Q: Which surface of the target does this binder cover?

A: A largely helical patch on the Microcin J25-processing protein McjB C-terminal domain-containing protein from Novosphingobium. The 63-residue minibinder rests there on its first two helices and the loop between them. All structures and binding outcomes here are computed predictions, not measurements.

Q: The target sequence is: MTASLALTRLSRLIAASHSWETARTFKAWSPSEDDKALMATRAQDVLKVMAGKDVTAPMLGAAYAVHLARALDAPIMVVEGTLSVAGEVVADDHGWVMIGPWVADMALFSRAYAPDAPPRLAAHVLRAFGPNKGLFCDAWRRTARLGLGYDPRRVLTEAEVTALVGEATVALRAA

The starting binder, our first baseline, is: MKLTDEEAQKKLEFLDIITGDKMAKTQVEAAKGLFEFLLENTTNPELRARAARKYKAFLEQVR

This is the structural model for those sequences.
Amino acid sequence: MTASLALTRLSRLIAASHSWETARTFKAWSPSEDDKALMATRAQDVLKVMAGKDVTAPMLGAAYAVHLARALDAPIMVVEGTLSVAGEVVADDHGWVMIGPWVADMALFSRAYAPDAPPRLAAHVLRAFGPNKGLFCDAWRRTARLGLGYDPRRVLTEAEVTALVGEATVALRAA
Amino acid sequence: MKLTDEEAQKKLEFLDIITGDKMAKTQVEAAKGLFEFLLENTTNPELRARAARKYKAFLEQVR
Repeated sequence: MTASLALTRLSRLIAASHSWETARTFKAWSPSEDDKALMATRAQDVLKVMAGKDVTAPMLGAAYAVHLARALDAPIMVVEGTLSVAGEVVADDHGWVMIGPWVADMALFSRAYAPDAPPRLAAHVLRAFGPNKGLFCDAWRRTARLGLGYDPRRVLTEAEVTALVGEATVALRAA
Repeated sequence: MKLTDEEAQKKLEFLDIITGDKMAKTQVEAAKGLFEFLLENTTNPELRARAARKYKAFLEQVR
């Protein structure tokens, strides 16, 4: 299990991209039930309109982060890195959102349900979660129990998130 | 390259999601491109009029 080490590395990446204050305090945030409903609703808003072959996991994360931040006062960060299932890397170009110490993954299910999904990802997601899911959201510490590995490579600055939203906008024009 | 009503509506909703007070210059230019694409390619007059109103409001906000 490396979730604790990955969370420690995430703290260092946050310090580099944002601030030491955010890096020290993000782990203390916890959602109320109203927060969870808002997080789900705002994810659905984004997933409803961001479909297409050129829409990437980081783009989904960026759009969700921008949309969510308008309504939720929380440490919200877009993260790029590696997704693993049962110890095997299934995407090295993954992107997700950290809301405090909670993972909000806009792309897990769309990757898993796609016709060309890696077979291990598709099988695991259907067995563990079933069909027809949109947002995976859970506390970081629970992800290993669910057979999911989130290995952060970098945390995006505000400018980088903004650039991804622009790229998504261009992608949606073409699609 | 004309849009169906569903395609036009989704692009309008996406613009509602990503436009706001803090937009980088590249975001603003990308959003202008999508608005202009909607005005050119939306066949439904009501949706095209909505796109025009939203574009005008957007341009006022970012000037």

What does the mutation A31T do in binder helix 2?

A: Predicted binding is improved, and this candidate becomes the baseline. Alanine and threonine both only graze target T169, so the benefit may be indirect: nearby, binder Q27 and the backbone of binder A24 gain hydrogen bonds to target T162.

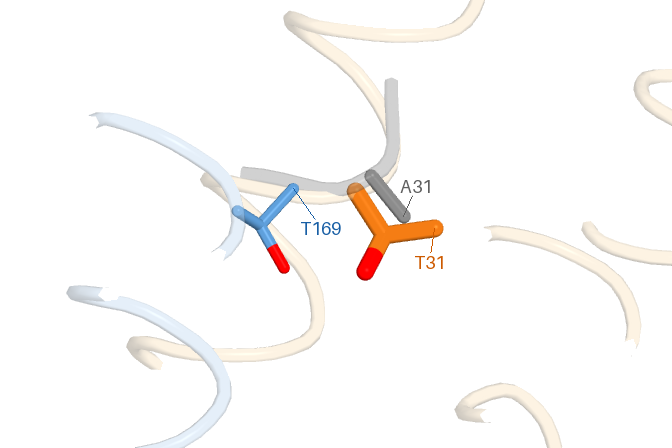
A31T beside target T169, with the old side chain gray, the new one orange and the target blue. Only one of the repeated predictions is pictured each time, with dashes for its possible hydrogen bonds; the text follows the consensus of the predictions, so the two can differ.

Q: What about K10D in helix 1 together with F37H in helix 2?

A: Predicted affinity is higher, and both are carried forward. K10 only brushes target K48 and V49, whereas D10 settles against V49. H37 lies against target R173, as the phenylalanine does. An acid may suit the neighborhood of K48 better than another positive charge, but neither mutation can be credited alone.

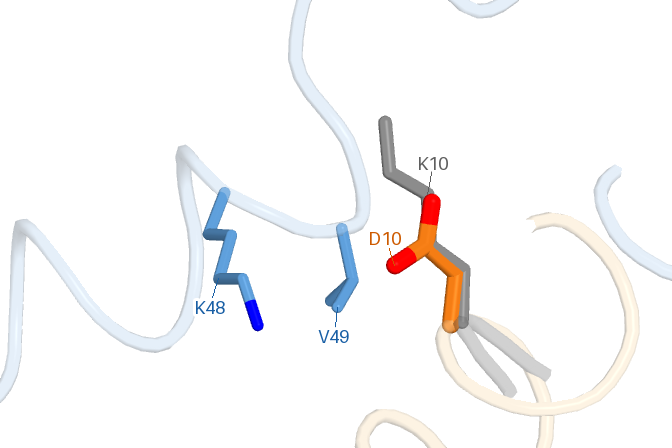
K10D with target K48 and V49.

Q: And Q61L, in helix 3?

A: Predicted binding is weaker, so Q61 stays. Neither side chain keeps a steady contact with the target. Backbone hydrogen bonds from binder D16 to target R70 and from binder A24 to target T162 disappear, but the contacts do not explain why.

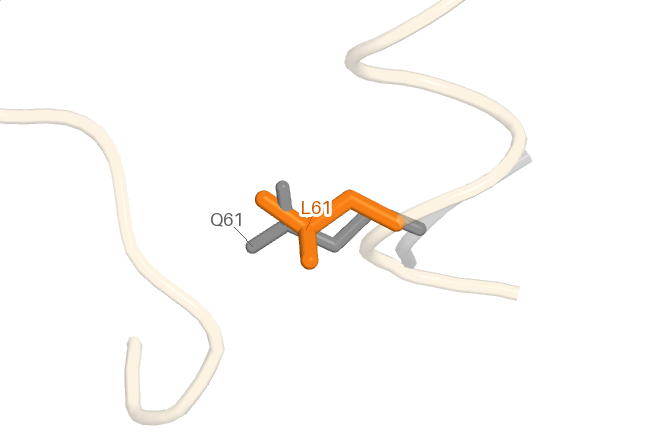
Q61L, with no target residue near enough to show.

Q: How does A30M fare in helix 2?

A: Predicted binding is greatly reduced, and the baseline keeps alanine. A30 fits against target G166 and T169, while methionine meets G166 and V170, and the same D16 and A24 hydrogen bonds are lost. A glycine lets helices approach closely, so a long side chain opposite it probably disturbs the fit.

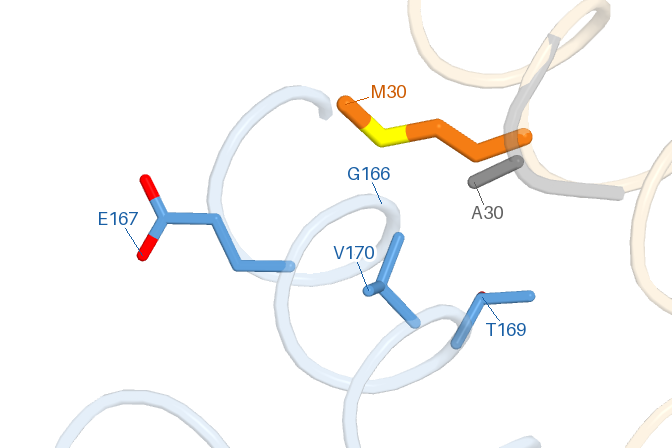
A30M among target G166, T169 and V170.

Q: What happens with I18Q, at the end of helix 1?

A: Predicted affinity is much lower, and the candidate is dropped. Isoleucine contacts target V165. Glutamine keeps that contact, reaches target A63 and hydrogen-bonds to its backbone, while a backbone bond to target R70 appears at binder position 18 and vanishes at D16. The new bonds may not repay the cost of confining a long, polar side chain.

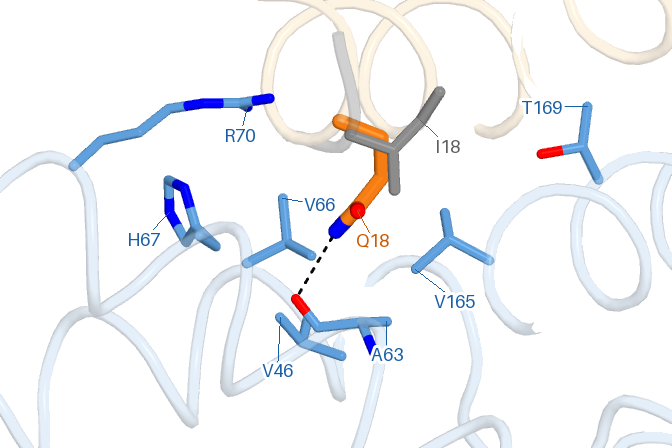
I18Q with target A63, R70 and V165.

Q: What does F14M do in helix 1?

A: It makes predicted binding far weaker, so F14 remains. The ring touches target V49, M50, T169 and L172, bridging stretches far apart in sequence. With methionine, the binder cannot be placed reliably, which suggests that a flexible hydrophobic chain is no substitute for the broad, rigid ring.

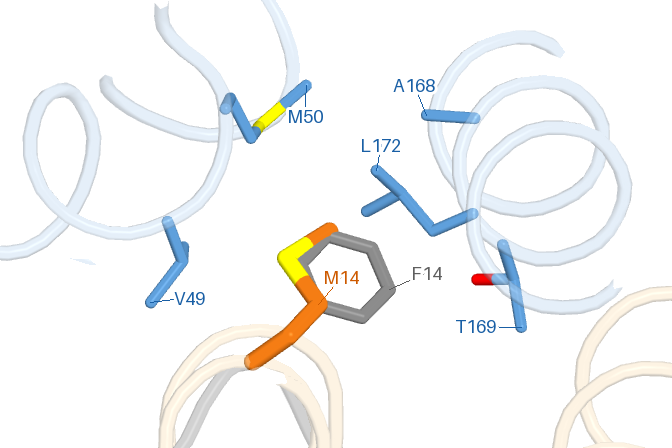
F14M amid target V49, M50, T169 and L172.

Q: And G33E, in helix 2?

A: Predicted binding is sharply reduced, and glycine is retained. Either residue only skims target R173, and glutamate forms no salt bridge with it. The backbone hydrogen bonds of binder D16 and A24 are lost, though the contacts at position 33 do not account for so large a drop.

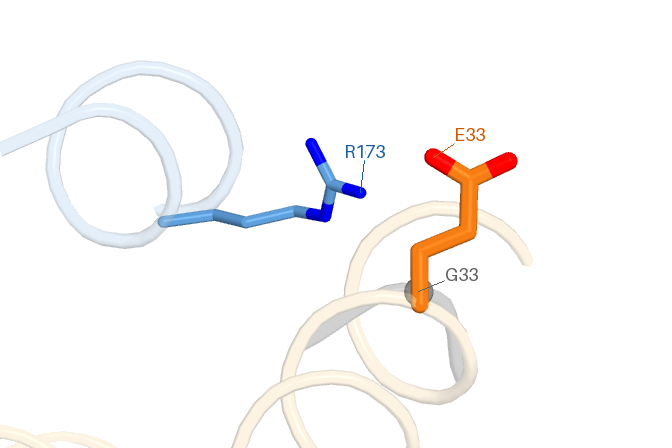
G33E next to target R173.

Q: How does I18T compare with the baseline?

A: Predicted binding is stronger, making this the new baseline. Where isoleucine rests on target V165, threonine meets A63 and V66 as well, and binder F14 picks up target A168. Threonine is branched near the backbone like isoleucine, but smaller, so it may nestle in where the longer glutamine fits poorly.

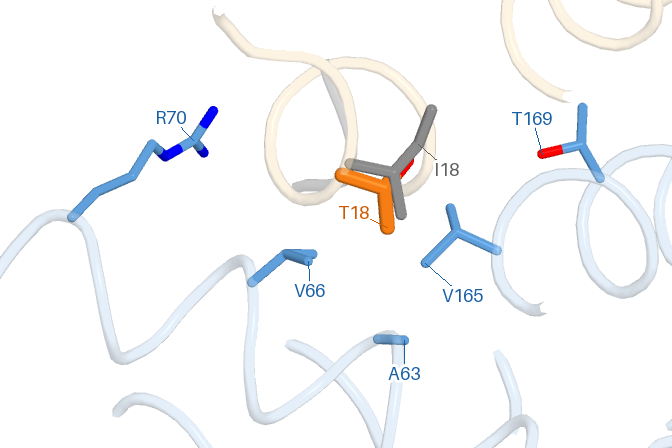
I18T with target A63, V66 and V165.

Q: What about E13A, in helix 1?

A: Predicted binding is essentially unchanged, and the baseline keeps E13. Its salt bridge to target K48 gives way to a faint alanine contact with target V49, so that charge pair appears dispensable.

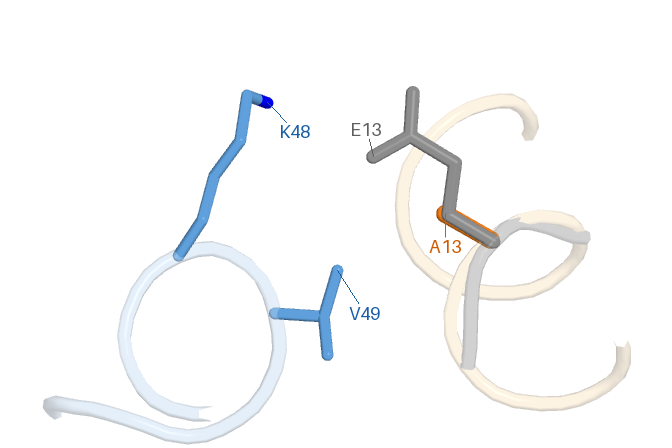
E13A near target K48 and V49.

Q: What comes of F14N?

A: Predicted affinity is far lower, and the mutation is discarded. In place of the ring's contacts with target V49, M50, A168, T169 and L172, there is no dependable bound arrangement. A small polar amide is probably a poor cover for this mostly nonpolar patch.

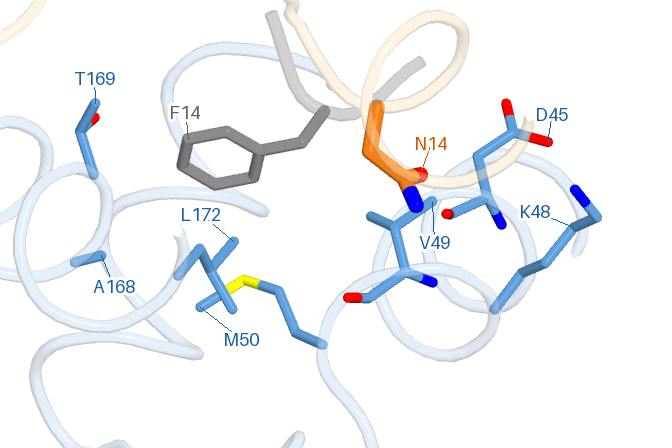
F14N laid onto the baseline pose, with target V49, M50, T169 and L172.

Q: And Q27D, in helix 2?

A: Predicted binding is much weaker, so Q27 stays. Glutamine lies along target T162, V165 and G166, whereas aspartate reaches only G166. Losses elsewhere include the backbone hydrogen bond from binder T19 to target R70. Aspartate seems too short for this stretch, and its charge may also be unwelcome.

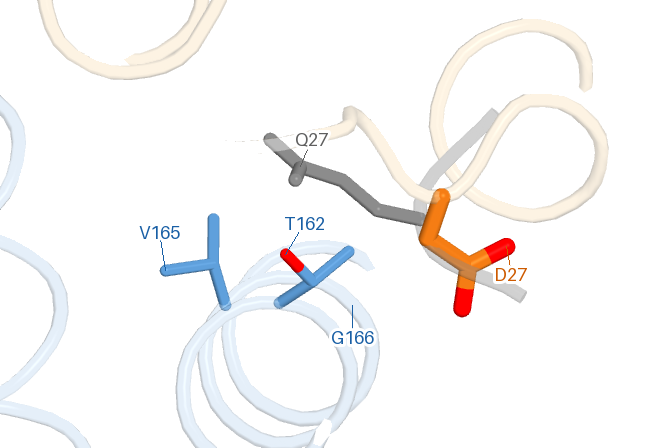
Q27D opposite target T162, V165 and G166.

Q: How does the T18W candidate do?

A: Its predicted affinity is much lower, and threonine is kept. T18 sits among target A63, V66 and V165, while the tryptophan candidate has no clear placement. The bulky indole likely exceeds the available space.

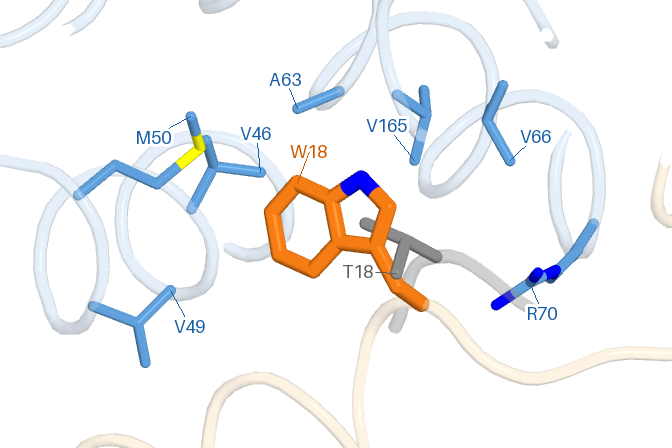
T18W with target A63, V66, R70 and V165.

Q: What is the effect of F14Q?

A: Predicted binding is greatly reduced, leaving the baseline as it is. No trustworthy complex emerges, so there are no new contacts to compare with the ring's. Glutamine is longer than asparagine, but reach apparently cannot replace an aromatic face against target M50 and L172.

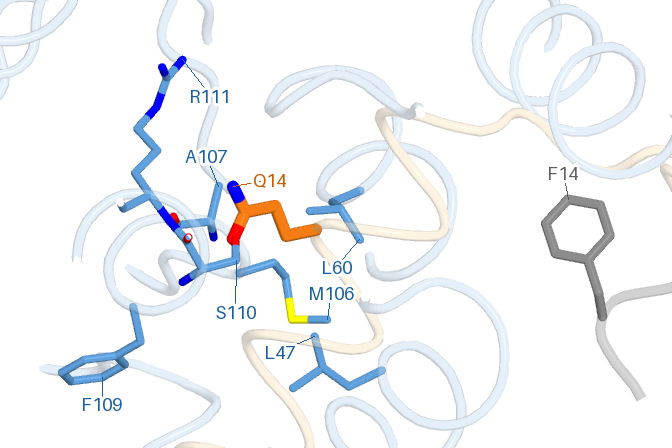
F14Q overlaid on the baseline pose, with target residues including L47, L60 and F109.

Q: And F14I combined with H37W?

A: Predicted binding is far weaker, and neither is adopted. The baseline has F14 on its nonpolar patch and H37 against target R173, but this candidate's position is uncertain. The other replacements of F14 make F14I the likelier cause, although the effect of H37W cannot be separated out.

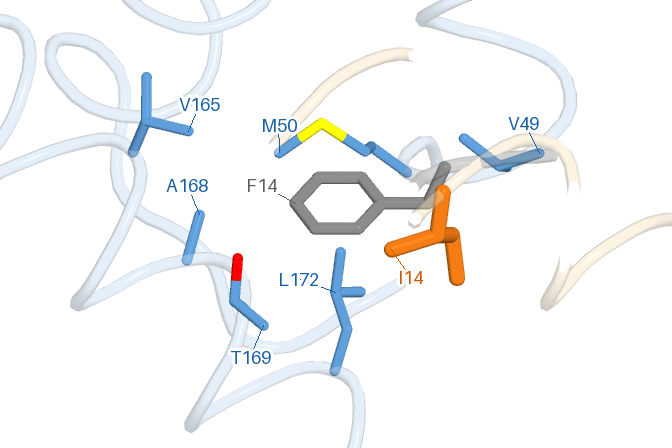
F14I among target V49, M50, T169 and L172.

Q: What does I17Q do in helix 1?

A: Predicted affinity is about the same, so I17 remains. Both residues contact target H67 and hydrogen-bond to target R70 through their backbone. Glutamine trades packing against target V46 for a hydrogen bond to target R42, and binder E6 replaces E13 as the salt-bridge partner of target K48. Gains and losses seem to cancel.

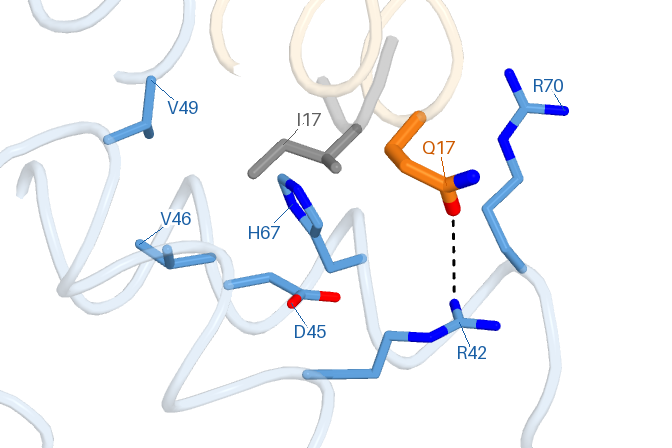
I17Q with target R42, V46, H67 and R70.

Q: How about D10N?

A: Predicted binding is effectively unchanged, and D10 is kept. In this baseline, aspartate touches target V49 and forms a salt bridge with target K48. Asparagine loses the bridge but still touches V49 and hydrogen-bonds to its backbone, which may compensate.

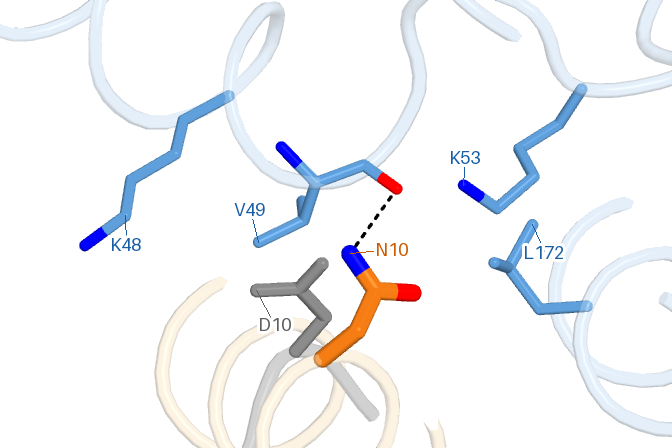
D10N beside target K48 and V49.

Q: What happens with F14E?

A: Predicted affinity is far lower, and F14 stays. The ring's packing across target V49, M50, A168, T169 and L172 is replaced by no reliable binding geometry. Burying a charge on that surface would presumably be costly, on top of losing the ring.

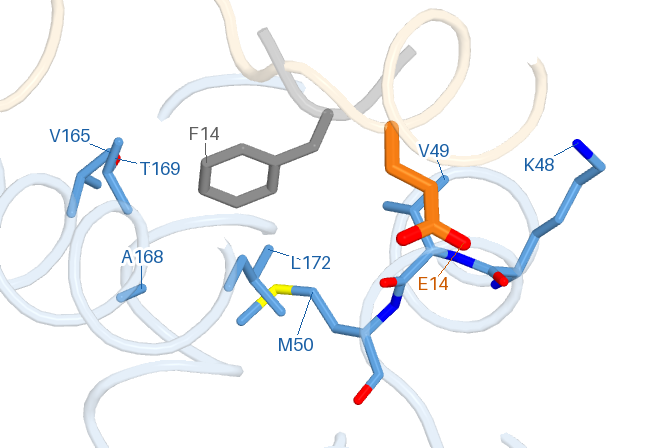
F14E laid onto the baseline pose, with target V49, M50, T169 and L172.

Q: Which candidate is best overall?

A: The one carrying K10D, I18T, A31T and F37H, whose predicted binding is much stronger than the starting binder's and whose interface is modelled with confidence.

Its sequence is: MKLTDEEAQDKLEFLDITTGDKMAKTQVEATKGLFEHLLENTTNPELRARAARKYKAFLEQVR

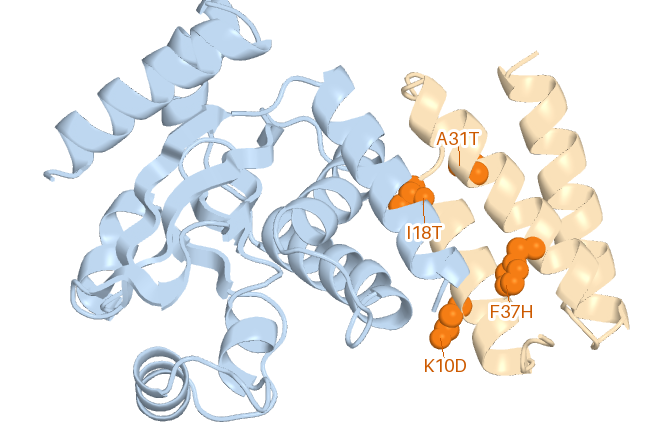
The whole final complex, with the target pale blue, the binder pale orange and the mutated side chains as orange spheres.

Q: What does this target want from a binder?

A: The predictions favor phenylalanine at binder position 14, spanning target V49, M50, A168, T169 and L172. They favor a compact side chain at 18, with threonine the best of those tried against target A63, V66 and V165. On binder helix 2, they favor glutamine at 27 along target T162 to G166, small residues at 30 and 33, and threonine at 31. Binder D10 and H37 are favored as a pair. Around these side chains, the binder's backbone hydrogen-bonds to target R70 and T162.

Binder positions 10, 13 and 17 look more forgiving, accepting asparagine, alanine and glutamine respectively. The predictions argue against giving up the ring at 14, putting long or bulky side chains at 18 or 30, introducing acids at 27 or 33, and placing leucine at 61, even though that position makes no steady contact with the target.